# Nanobody design against a bacterial SbsA Ig-like domain-containing protein

Target sequence: MKKTHAITLAASLGVALAYGAGNEITVGNMPPSVVKTVPACGDTEVDPDLKEITVTFSKDMMTEKMWSVCQISSEHYPKRRKDLFYRDGRTFVFPVILKPGKTYVMWFNRAQYNSFRDTGNRPAVPYQLVFKTKDK

Starting nanobody, numbered sequentially rather than by an antibody scheme: QVKLQESGGGLVQPGESLTLSCAVSVRITSDDDVGWYRQAPGKQREMVASIRSGGRIIYLDSVKGRFTVSRDNTKNTVKLQMNSLKPEDTAIYYCNADLLRGGNLHSYWGQGTQVTVSS

Modelled complex:
Amino acid sequence: MKKTHAITLAASLGVALAYGAGNEITVGNMPPSVVKTVPACGDTEVDPDLKEITVTFSKDMMTEKMWSVCQISSEHYPKRRKDLFYRDGRTFVFPVILKPGKTYVMWFNRAQYNSFRDTGNRPAVPYQLVFKTKDK
Amino acid sequence: QVKLQESGGGLVQPGESLTLSCAVSVRITSDDDVGWYRQAPGKQREMVASIRSGGRIIYLDSVKGRFTVSRDNTKNTVKLQMNSLKPEDTAIYYCNADLLRGGNLHSYWGQGTQVTVSS
Repeated sequence: MKKTHAITLAASLGVALAYGAGNEITVGNMPPSVVKTVPACGDTEVDPDLKEITVTFSKDMMTEKMWSVCQISSEHYPKRRKDLFYRDGRTFVFPVILKPGKTYVMWFNRAQYNSFRDTGNRPAVPYQLVFKTKDK
Repeated sequence: QVKLQESGGGLVQPGESLTLSCAVSVRITSDDDVGWYRQAPGKQREMVASIRSGGRIIYLDSVKGRFTVSRDNTKNTVKLQMNSLKPEDTAIYYCNADLLRGGNLHSYWGQGTQVTVSS
């Protein structure tokens, strides 16, 4: 029997459970997803002098100290430069210090670390950002 | 499972003092942000006092000089000393911790404790 990756299964099950009330699926009753990042996921030519990473969600979020940002290893996780914050109701900001010629990997939510949440307290679908900075 | 438990809320007269305490079920380190937020009925939650990574302390302007936040890392507690309480300080007070563990940064919240300052 094929194993479905846990995030996909959990998202599918969570969608079914979260949406049972009212019998209607709407933008408002679906979990938030990441719709844009800066830098873009998969970008291999990121300026190492970039001062912040941003993540834009599909819905208004709980913005007051409501986040989970996870590493795969310390080597591939950027150093935080300043306090984390939301720029607006949907755009999360992670100020950074990056090094040239480095690959970075960040998770915005994971199954057990899911504090990126919309105003209805629904966890965002986990998102992995991967990018590489230019050599200097 | 990380848990935050507030205590020390209650009903007091204007000008009186309260000490809130937050028990954190894991060790607090210098990499962690800890602090106190409050929410009055019909208002947004606001930061009251925060101890940021590296030990920098930030207060809401309206409580500076009256409130003091501290932590005791041997007891894993965060305290808020509230002096010269005013009716405007009436709110539910929440403990918050942004815990950095093995590179995983995650926000934790307590359930809150009510502080009521009678008019």

All structures and binding outcomes here are computed predictions, not measurements.

## Trial 1

Describe the change in predicted affinity resulting from p.Ser107Phe in the starting nanobody.

Result: Predicted affinity falls sharply, so the starting design remains the parent. In CDR3, Ser107 hydrogen-bonds to the backbone of target Lys65 and Trp67, while its own backbone bonds to target Trp67 and Ser115. The variant has no reliable pose. A bulky ring without a hydroxyl probably suits this close approach poorly.

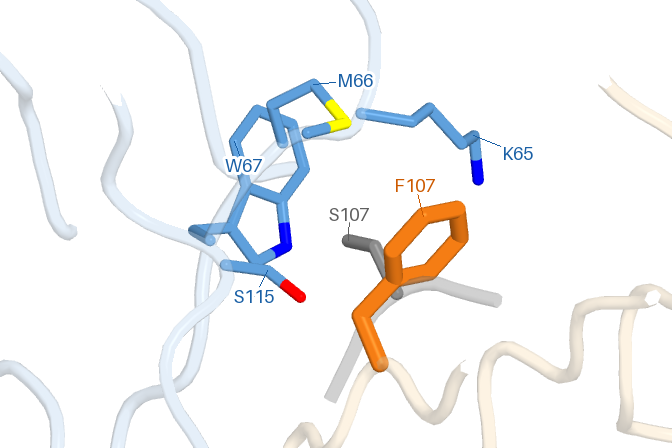
Position 107 in p.Ser107Phe, with the old side chain gray, the new one orange, and target Lys65, Met66, Trp67 and Ser115 blue. Throughout, dashed lines are the polar contacts of just the one model drawn; the text follows the consensus of the predictions, so the two can differ.

## Trial 2

Should p.Ser107Gly be considered a predicted gain-of-binding variant?

Result: No, it is predicted to lose binding and is discarded. Again the model cannot place the nanobody with confidence. Glycine adds no bulk, so crowding cannot explain both losses at this position. The serine hydroxyl itself probably matters.

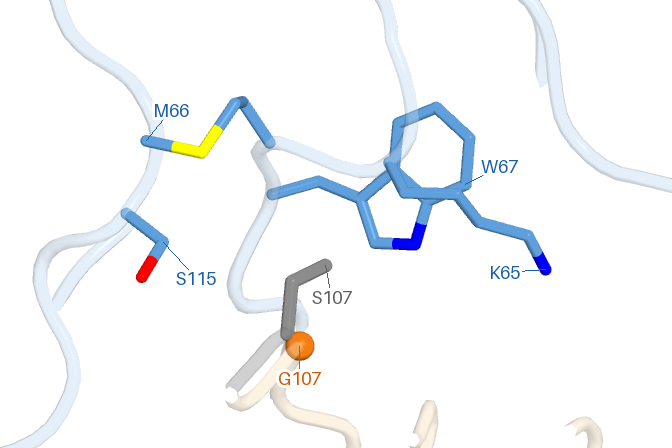
The p.Ser107Gly change beside target Lys65, Met66, Trp67 and Ser115.

## Trial 3

Describe how the p.Leu105Tyr variant is predicted to bind compared with the parent.

Result: It is predicted to bind more weakly, and the parent stays. In CDR3, Leu105 pairs its backbone with target Val69 and rests against target Leu84. Tyrosine keeps both contacts and also reaches target Tyr77, Arg80 and Phe94. Meanwhile, binder Asn104 leaves target Tyr113 and bonds to the backbone of target Gln71. The larger ring may shift the loop, offsetting its extra packing.

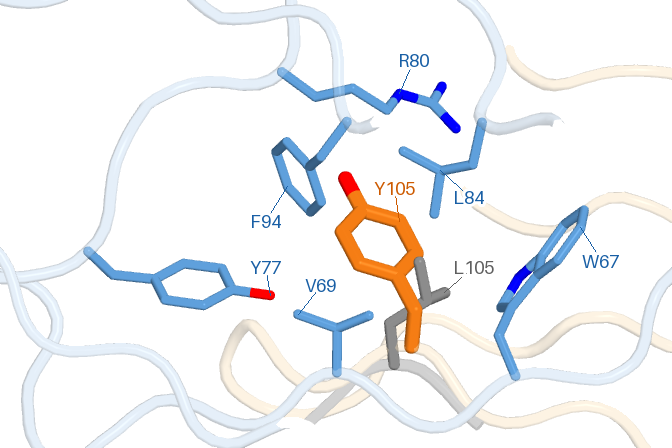
The p.Leu105Tyr change among target Val69, Tyr77, Arg80, Leu84 and Phe94.

## Trial 4

What happens to predicted affinity with p.Arg52Glu/p.Asp98Phe/p.Ser107Asn/p.Tyr108His?

Result: Predicted affinity drops steeply, and the set is discarded. In the parent, Arg52 in CDR2 forms a salt bridge with target Asp83, Asp98 in CDR3 forms one with target Lys65, and Tyr108 only grazes target Tyr113. No dependable pose emerges. Replacing Ser107 is a plausible cause, as is putting an acid near target Asp83, but neither is isolated.

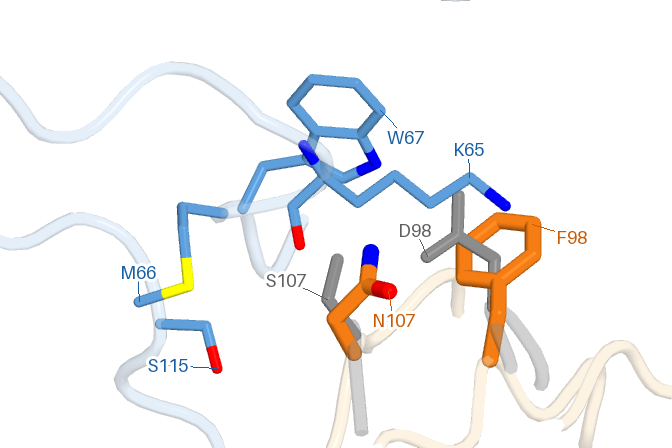
The p.Ser107Asn and p.Asp98Phe changes near target Lys65, Trp67 and Ser115.

## Trial 5

Is p.Arg52Tyr/p.Asp98Ala/p.Asn104Pro/p.His106Asn expected to gain binding?

Result: No, it is expected to lose much of its binding, and the parent stands. The set removes the same two salt bridges. It also alters Asn104, which lies against target Cys70 and Tyr113, and His106, which hydrogen-bonds to target Ser68. The pose is uncertain. Proline might distort CDR3, but the four effects cannot be separated.

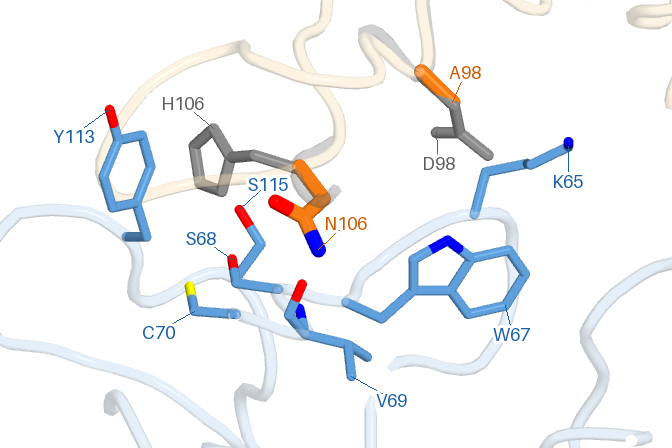
The p.His106Asn and p.Asp98Ala changes, laid onto the parent's pose, near target Lys65, Trp67, Ser68 and Tyr113.

## Trial 6

How does modelled binding of p.Leu105Met compare with that of the parent?

Result: Modelled binding is weaker, so leucine stays. Methionine preserves the contacts with target Val69 and Leu84 and adds packing against target Arg80, but binder Ser107 loses a hydrogen bond to the backbone of target Trp67. As with tyrosine, a longer side chain may unsettle neighbouring contacts.

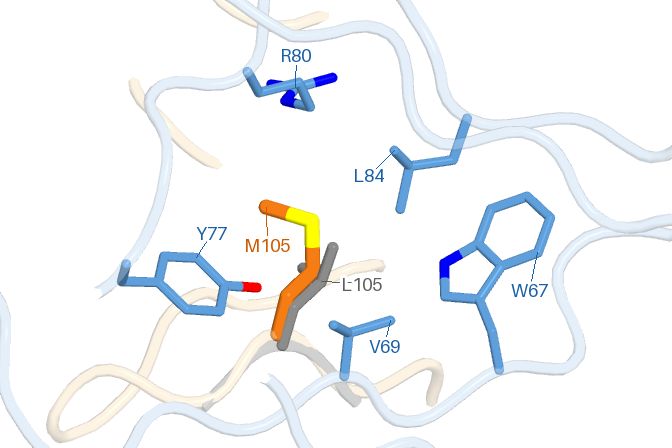
The p.Leu105Met change near target Trp67, Val69, Arg80 and Leu84.

## Trial 7

Describe the effect of p.Ser53Arg on predicted affinity.

Result: Predicted affinity rises, and this variant becomes the parent. Ser53 in CDR2 makes only glancing contact with target Arg80. Arginine is long enough to lie against that residue and hydrogen-bond to its backbone. These contacts apparently outweigh the cost of bringing two positive charges together.

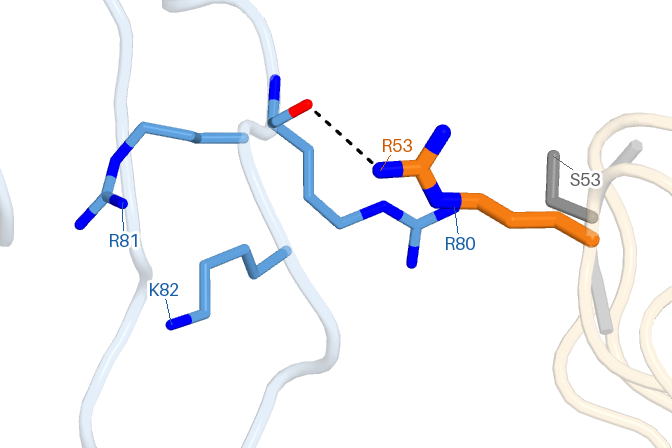
The p.Ser53Arg change beside target Arg80, Arg81 and Lys82.

## Trial 8

Does p.Asp98Leu count as a predicted gain-of-binding variant?

Result: No, predicted binding is about the same, and the change is not kept. Leucine gives up the salt bridge to target Lys65 and a hydrogen bond to target Trp67, but still packs against the tryptophan. Binder Ser107 also loses a bond to that residue's backbone. Hydrophobic contact with the ring may compensate for the missing polar interactions.

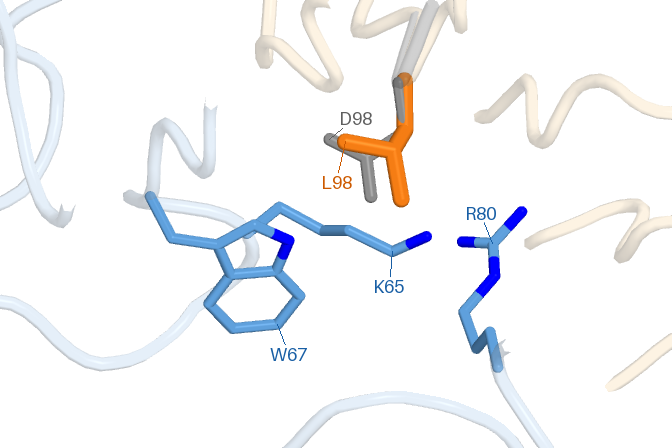
The p.Asp98Leu change near target Lys65, Trp67 and Arg80.

## Trial 9

Compared with the parent, how is p.Asp33Glu expected to bind?

Result: It is expected to bind far more weakly and is set aside. At this CDR1 position, either acid forms a salt bridge with target Lys65 while sitting near the like charge of target Asp83. With glutamate, however, binder Arg52 and Arg56 lose their salt bridges to target Asp83, and binder Asp98 stops packing against target Trp67. The longer acid seems to disrupt this parent's charge network.

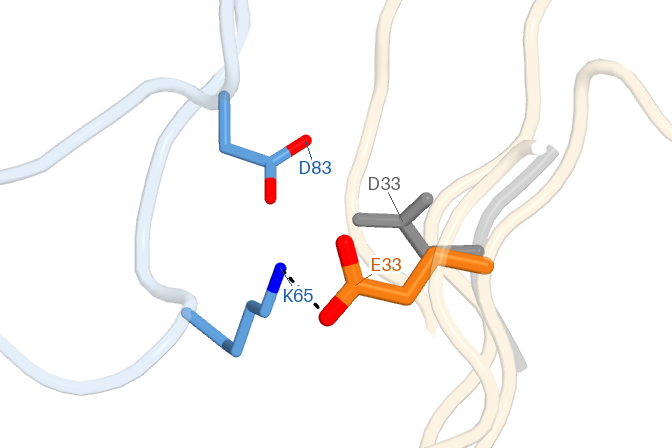
The p.Asp33Glu change with target Lys65 and Asp83.

## Trial 10

How does predicted affinity respond to p.Arg53Ser/p.Ile58Val/p.Asn104Pro/p.His106Asn?

Result: Predicted affinity falls a long way, and the parent is unchanged. The set undoes the arginine that reaches target Arg80, trims Ile58, which has no stable target contact, and alters two CDR3 residues lying against target Tyr113. The model finds no trustworthy pose. Both CDR3 changes also appear in trial 5, though neither can be blamed individually.

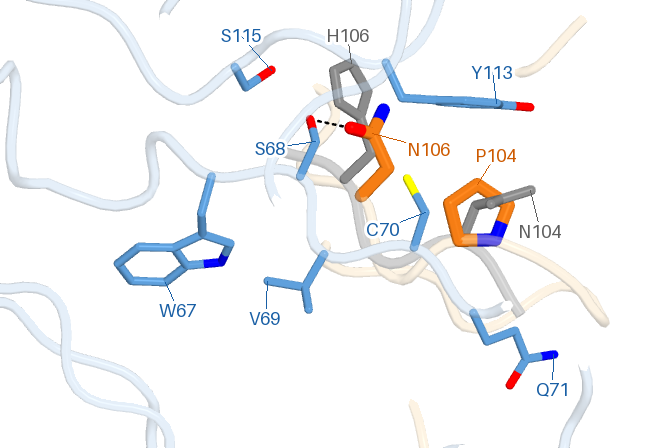
The p.His106Asn and p.Asn104Pro changes near target Ser68, Cys70, Tyr113 and Ser115.

## Trial 11

Should p.Asp98Asn/p.Gly102Ile/p.Asn104Leu/p.Ser107Asn be considered a predicted gain-of-binding variant?

Result: No, a large loss is predicted, and the set is dropped. These CDR3 changes neutralize the acid facing target Lys65, enlarge a glycine that brushes target Gln71, put a hydrophobic residue beside target Cys70 and Tyr113, and remove the Ser107 hydroxyl. With no reliable pose, the cause stays open, although the loss fits the earlier sensitivity of Ser107.

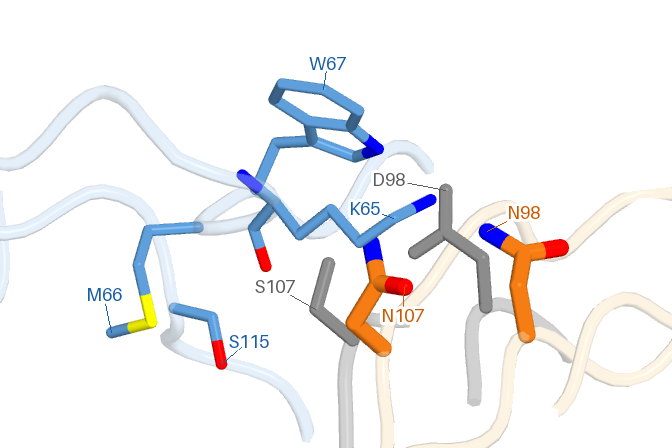
The p.Ser107Asn and p.Asp98Asn changes beside target Lys65, Trp67 and Ser115.

## Trial 12

Describe the modelled binding of p.Leu105Glu relative to the parent.

Result: Modelled binding is much weaker, so leucine remains. Glutamate keeps the backbone pairing with target Val69 and touches target Leu84, and both it and binder Asp33 gain salt bridges to target Arg80. Yet binder Gly103 and Ser107 lose hydrogen bonds to the backbone of target Gln71 and Trp67, respectively. A charge in these largely hydrophobic surroundings probably costs more than the salt bridges return.

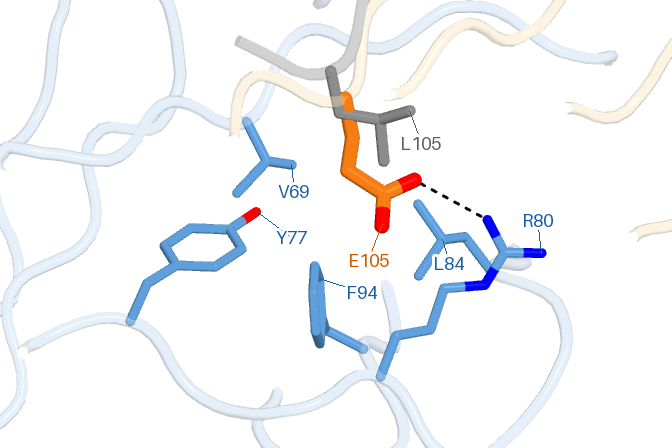
The p.Leu105Glu change among target Val69, Tyr77, Arg80, Leu84 and Phe94.

## Trial 13

Describe the change in predicted affinity resulting from p.Asp33Glu/p.Arg52Tyr/p.Asp98Leu/p.His106Asn.

Result: Predicted affinity rises, and all four changes enter the parent. Glu33 maintains the salt bridge to target Lys65. Tyr52 packs against target Asp83 instead of pairing with its charge, and removes a positive charge near target Lys65. Leu98 rests on target Trp67. Asn106 hydrogen-bonds to target Ser68, as histidine does, and also to target Ser115. Binder Ser107 and Trp109 each lose a bond to the target backbone.

No single change can take the credit. Alone, p.Asp33Glu is predicted to be very harmful and p.Asp98Leu neutral, so context matters. Glutamate may fit better once binder Arg52 and Asp98 leave the charge network.

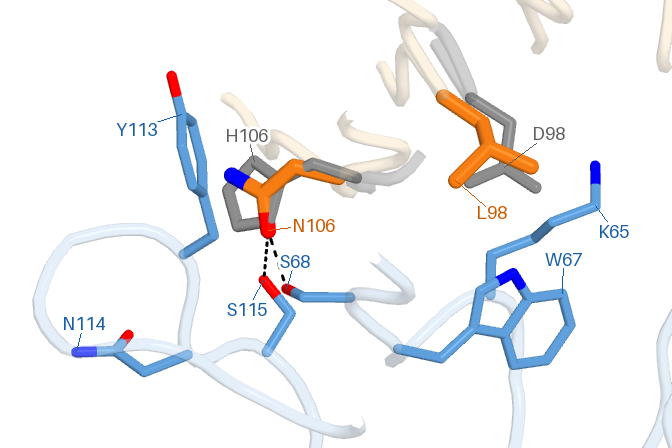
The p.His106Asn and p.Asp98Leu changes near target Lys65, Trp67, Ser68, Tyr113 and Ser115.

## Trial 14

Is p.Ser107Asp expected to gain binding?

Result: No, it is expected to lose binding heavily and is discarded. In this parent, Ser107 still hydrogen-bonds to the backbone of target Lys65. The variant cannot be placed confidently. Unlike a hydroxyl, a charged carboxylate cannot donate a hydrogen bond to a backbone carbonyl, which may explain the loss.

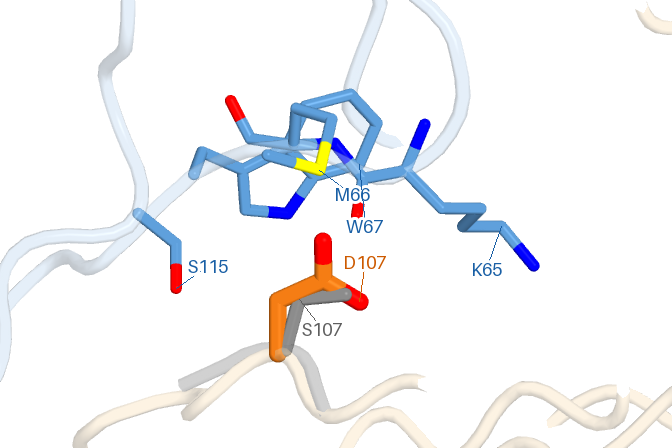
The p.Ser107Asp change, laid onto the parent's pose, beside target Lys65, Met66, Trp67 and Ser115.

## Trial 15

How is p.Ser107Gly predicted to bind compared with the current parent?

Result: It is predicted to bind far more weakly, so serine stays. Glycine retains the backbone bonds to target Trp67 and Ser115 but loses the bond to target Lys65. Binder Tyr37, Gly103 and Asn104 lose contacts with target Lys65, Gln71 and Tyr113, respectively, although Asn104 gains a bond to target Gln71. The hydroxyl appears to help position the wider interface.

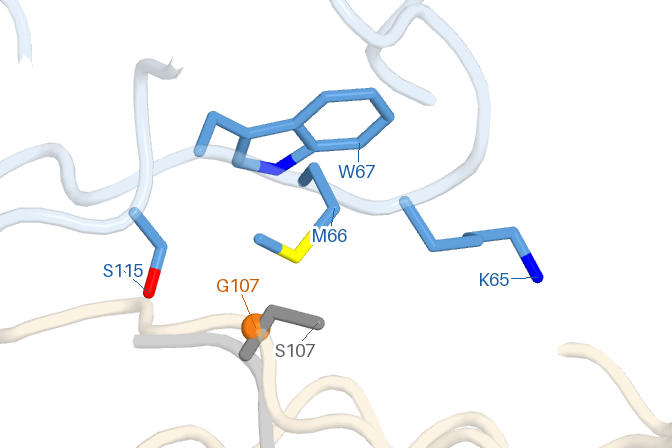
The p.Ser107Gly change with target Lys65, Met66, Trp67 and Ser115.

## Trial 16

What does p.Ile58Lys do to predicted affinity?

Result: Predicted affinity increases, and the variant becomes the parent. Neither residue at this CDR2 position makes lasting contact with the target, and binder Ser107 loses its backbone pairing with target Trp67. The contacts do not explain the gain.

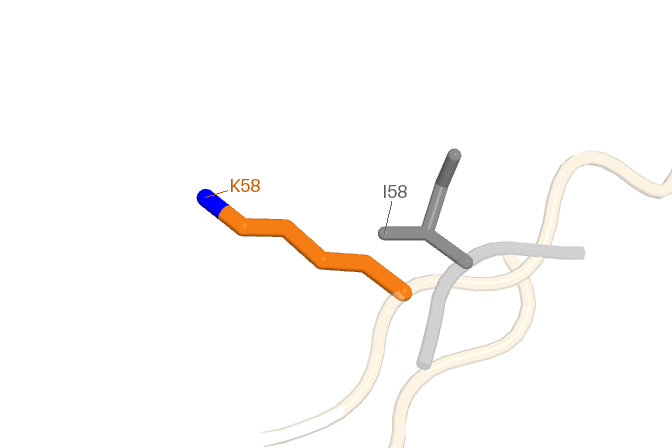
The p.Ile58Lys change, with no target residue close enough to be drawn.

## Trial 17

Does p.Asn104Arg count as a predicted gain-of-binding variant?

Result: No, predicted binding drops greatly, and asparagine stays. Arginine still packs against target Cys70 and Tyr113 and adds a hydrogen bond to the tyrosine, while binder Ser107 regains its backbone pairing with target Trp67. These contacts leave the loss unexplained, and show that more bonds need not mean a better design.

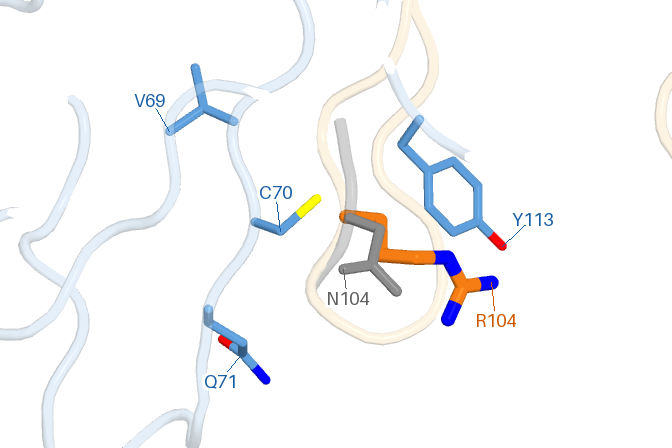
The p.Asn104Arg change beside target Val69, Cys70, Gln71 and Tyr113.

## Trial 18

Describe how p.Ile28Leu/p.Glu33Asp/p.Arg53Glu/p.Leu105Val is expected to bind compared with the parent.

Result: It is expected to bind much more weakly and is not kept. Ile28 in CDR1 has no persistent target contact, but Glu33 now forms salt bridges with both target Lys65 and Arg80, Arg53 lies against target Arg80, and Leu105 pairs with the backbone of target Val69. No credible pose emerges. Shortening the acid or replacing the arginine could contribute, but the effects are inseparable.

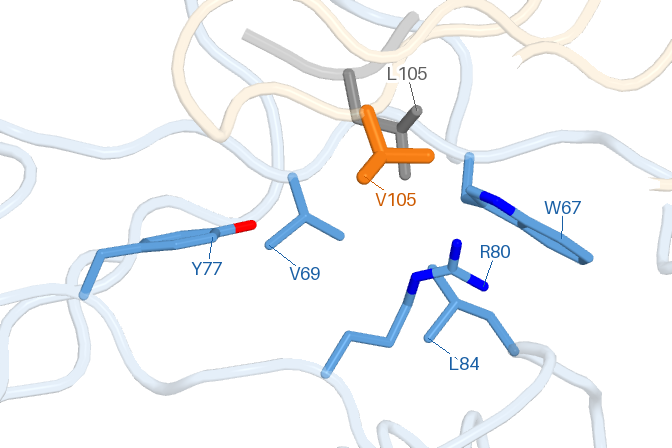
The p.Leu105Val change near target Val69, Tyr77, Arg80 and Leu84.

## What the predictions favor

The best design comes from trial 16 and carries p.Asp33Glu/p.Arg52Tyr/p.Ser53Arg/p.Ile58Lys/p.Asp98Leu/p.His106Asn. It has a confidently modelled interface and is predicted to bind far better than the starting nanobody.

Final sequence: QVKLQESGGGLVQPGESLTLSCAVSVRITSDDEVGWYRQAPGKQREMVASIYRGGRIKYLDSVKGRFTVSRDNTKNTVKLQMNSLKPEDTAIYYCNALLLRGGNLNSYWGQGTQVTVSS

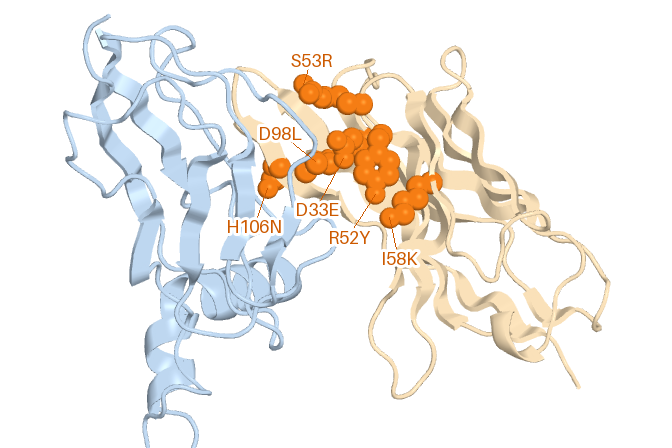
The final complex, with the target pale blue, the binder pale orange, and side chains that differ from the start as orange spheres.

The predictions favor a CDR3 that follows the target backbone from Lys65 to Gln71, with binder Gly103 and Leu105 pairing with target Gln71 and Val69. Binder position 107 needs serine's small hydroxyl, and position 105 does better with leucine than with tyrosine, methionine or glutamate. Binder Asn104 and Asn106 supply compact polar side chains against target Tyr113, while position 98 accepts aspartate or leucine against target Trp67.

Target Lys65 is met by an acid at binder position 33 and by packing from binder Tyr37, Tyr52, Asn96 and Trp109. Binder Arg53 lies against target Arg80, and binder Arg56 pairs with target Asp83. Lysine is favored at binder position 58 for reasons the contacts do not reveal.

On the binder, the predictions argue against replacing Ser107, enlarging or charging Leu105, placing arginine at 104, and lengthening the acid at 33 while its neighbours stay unchanged.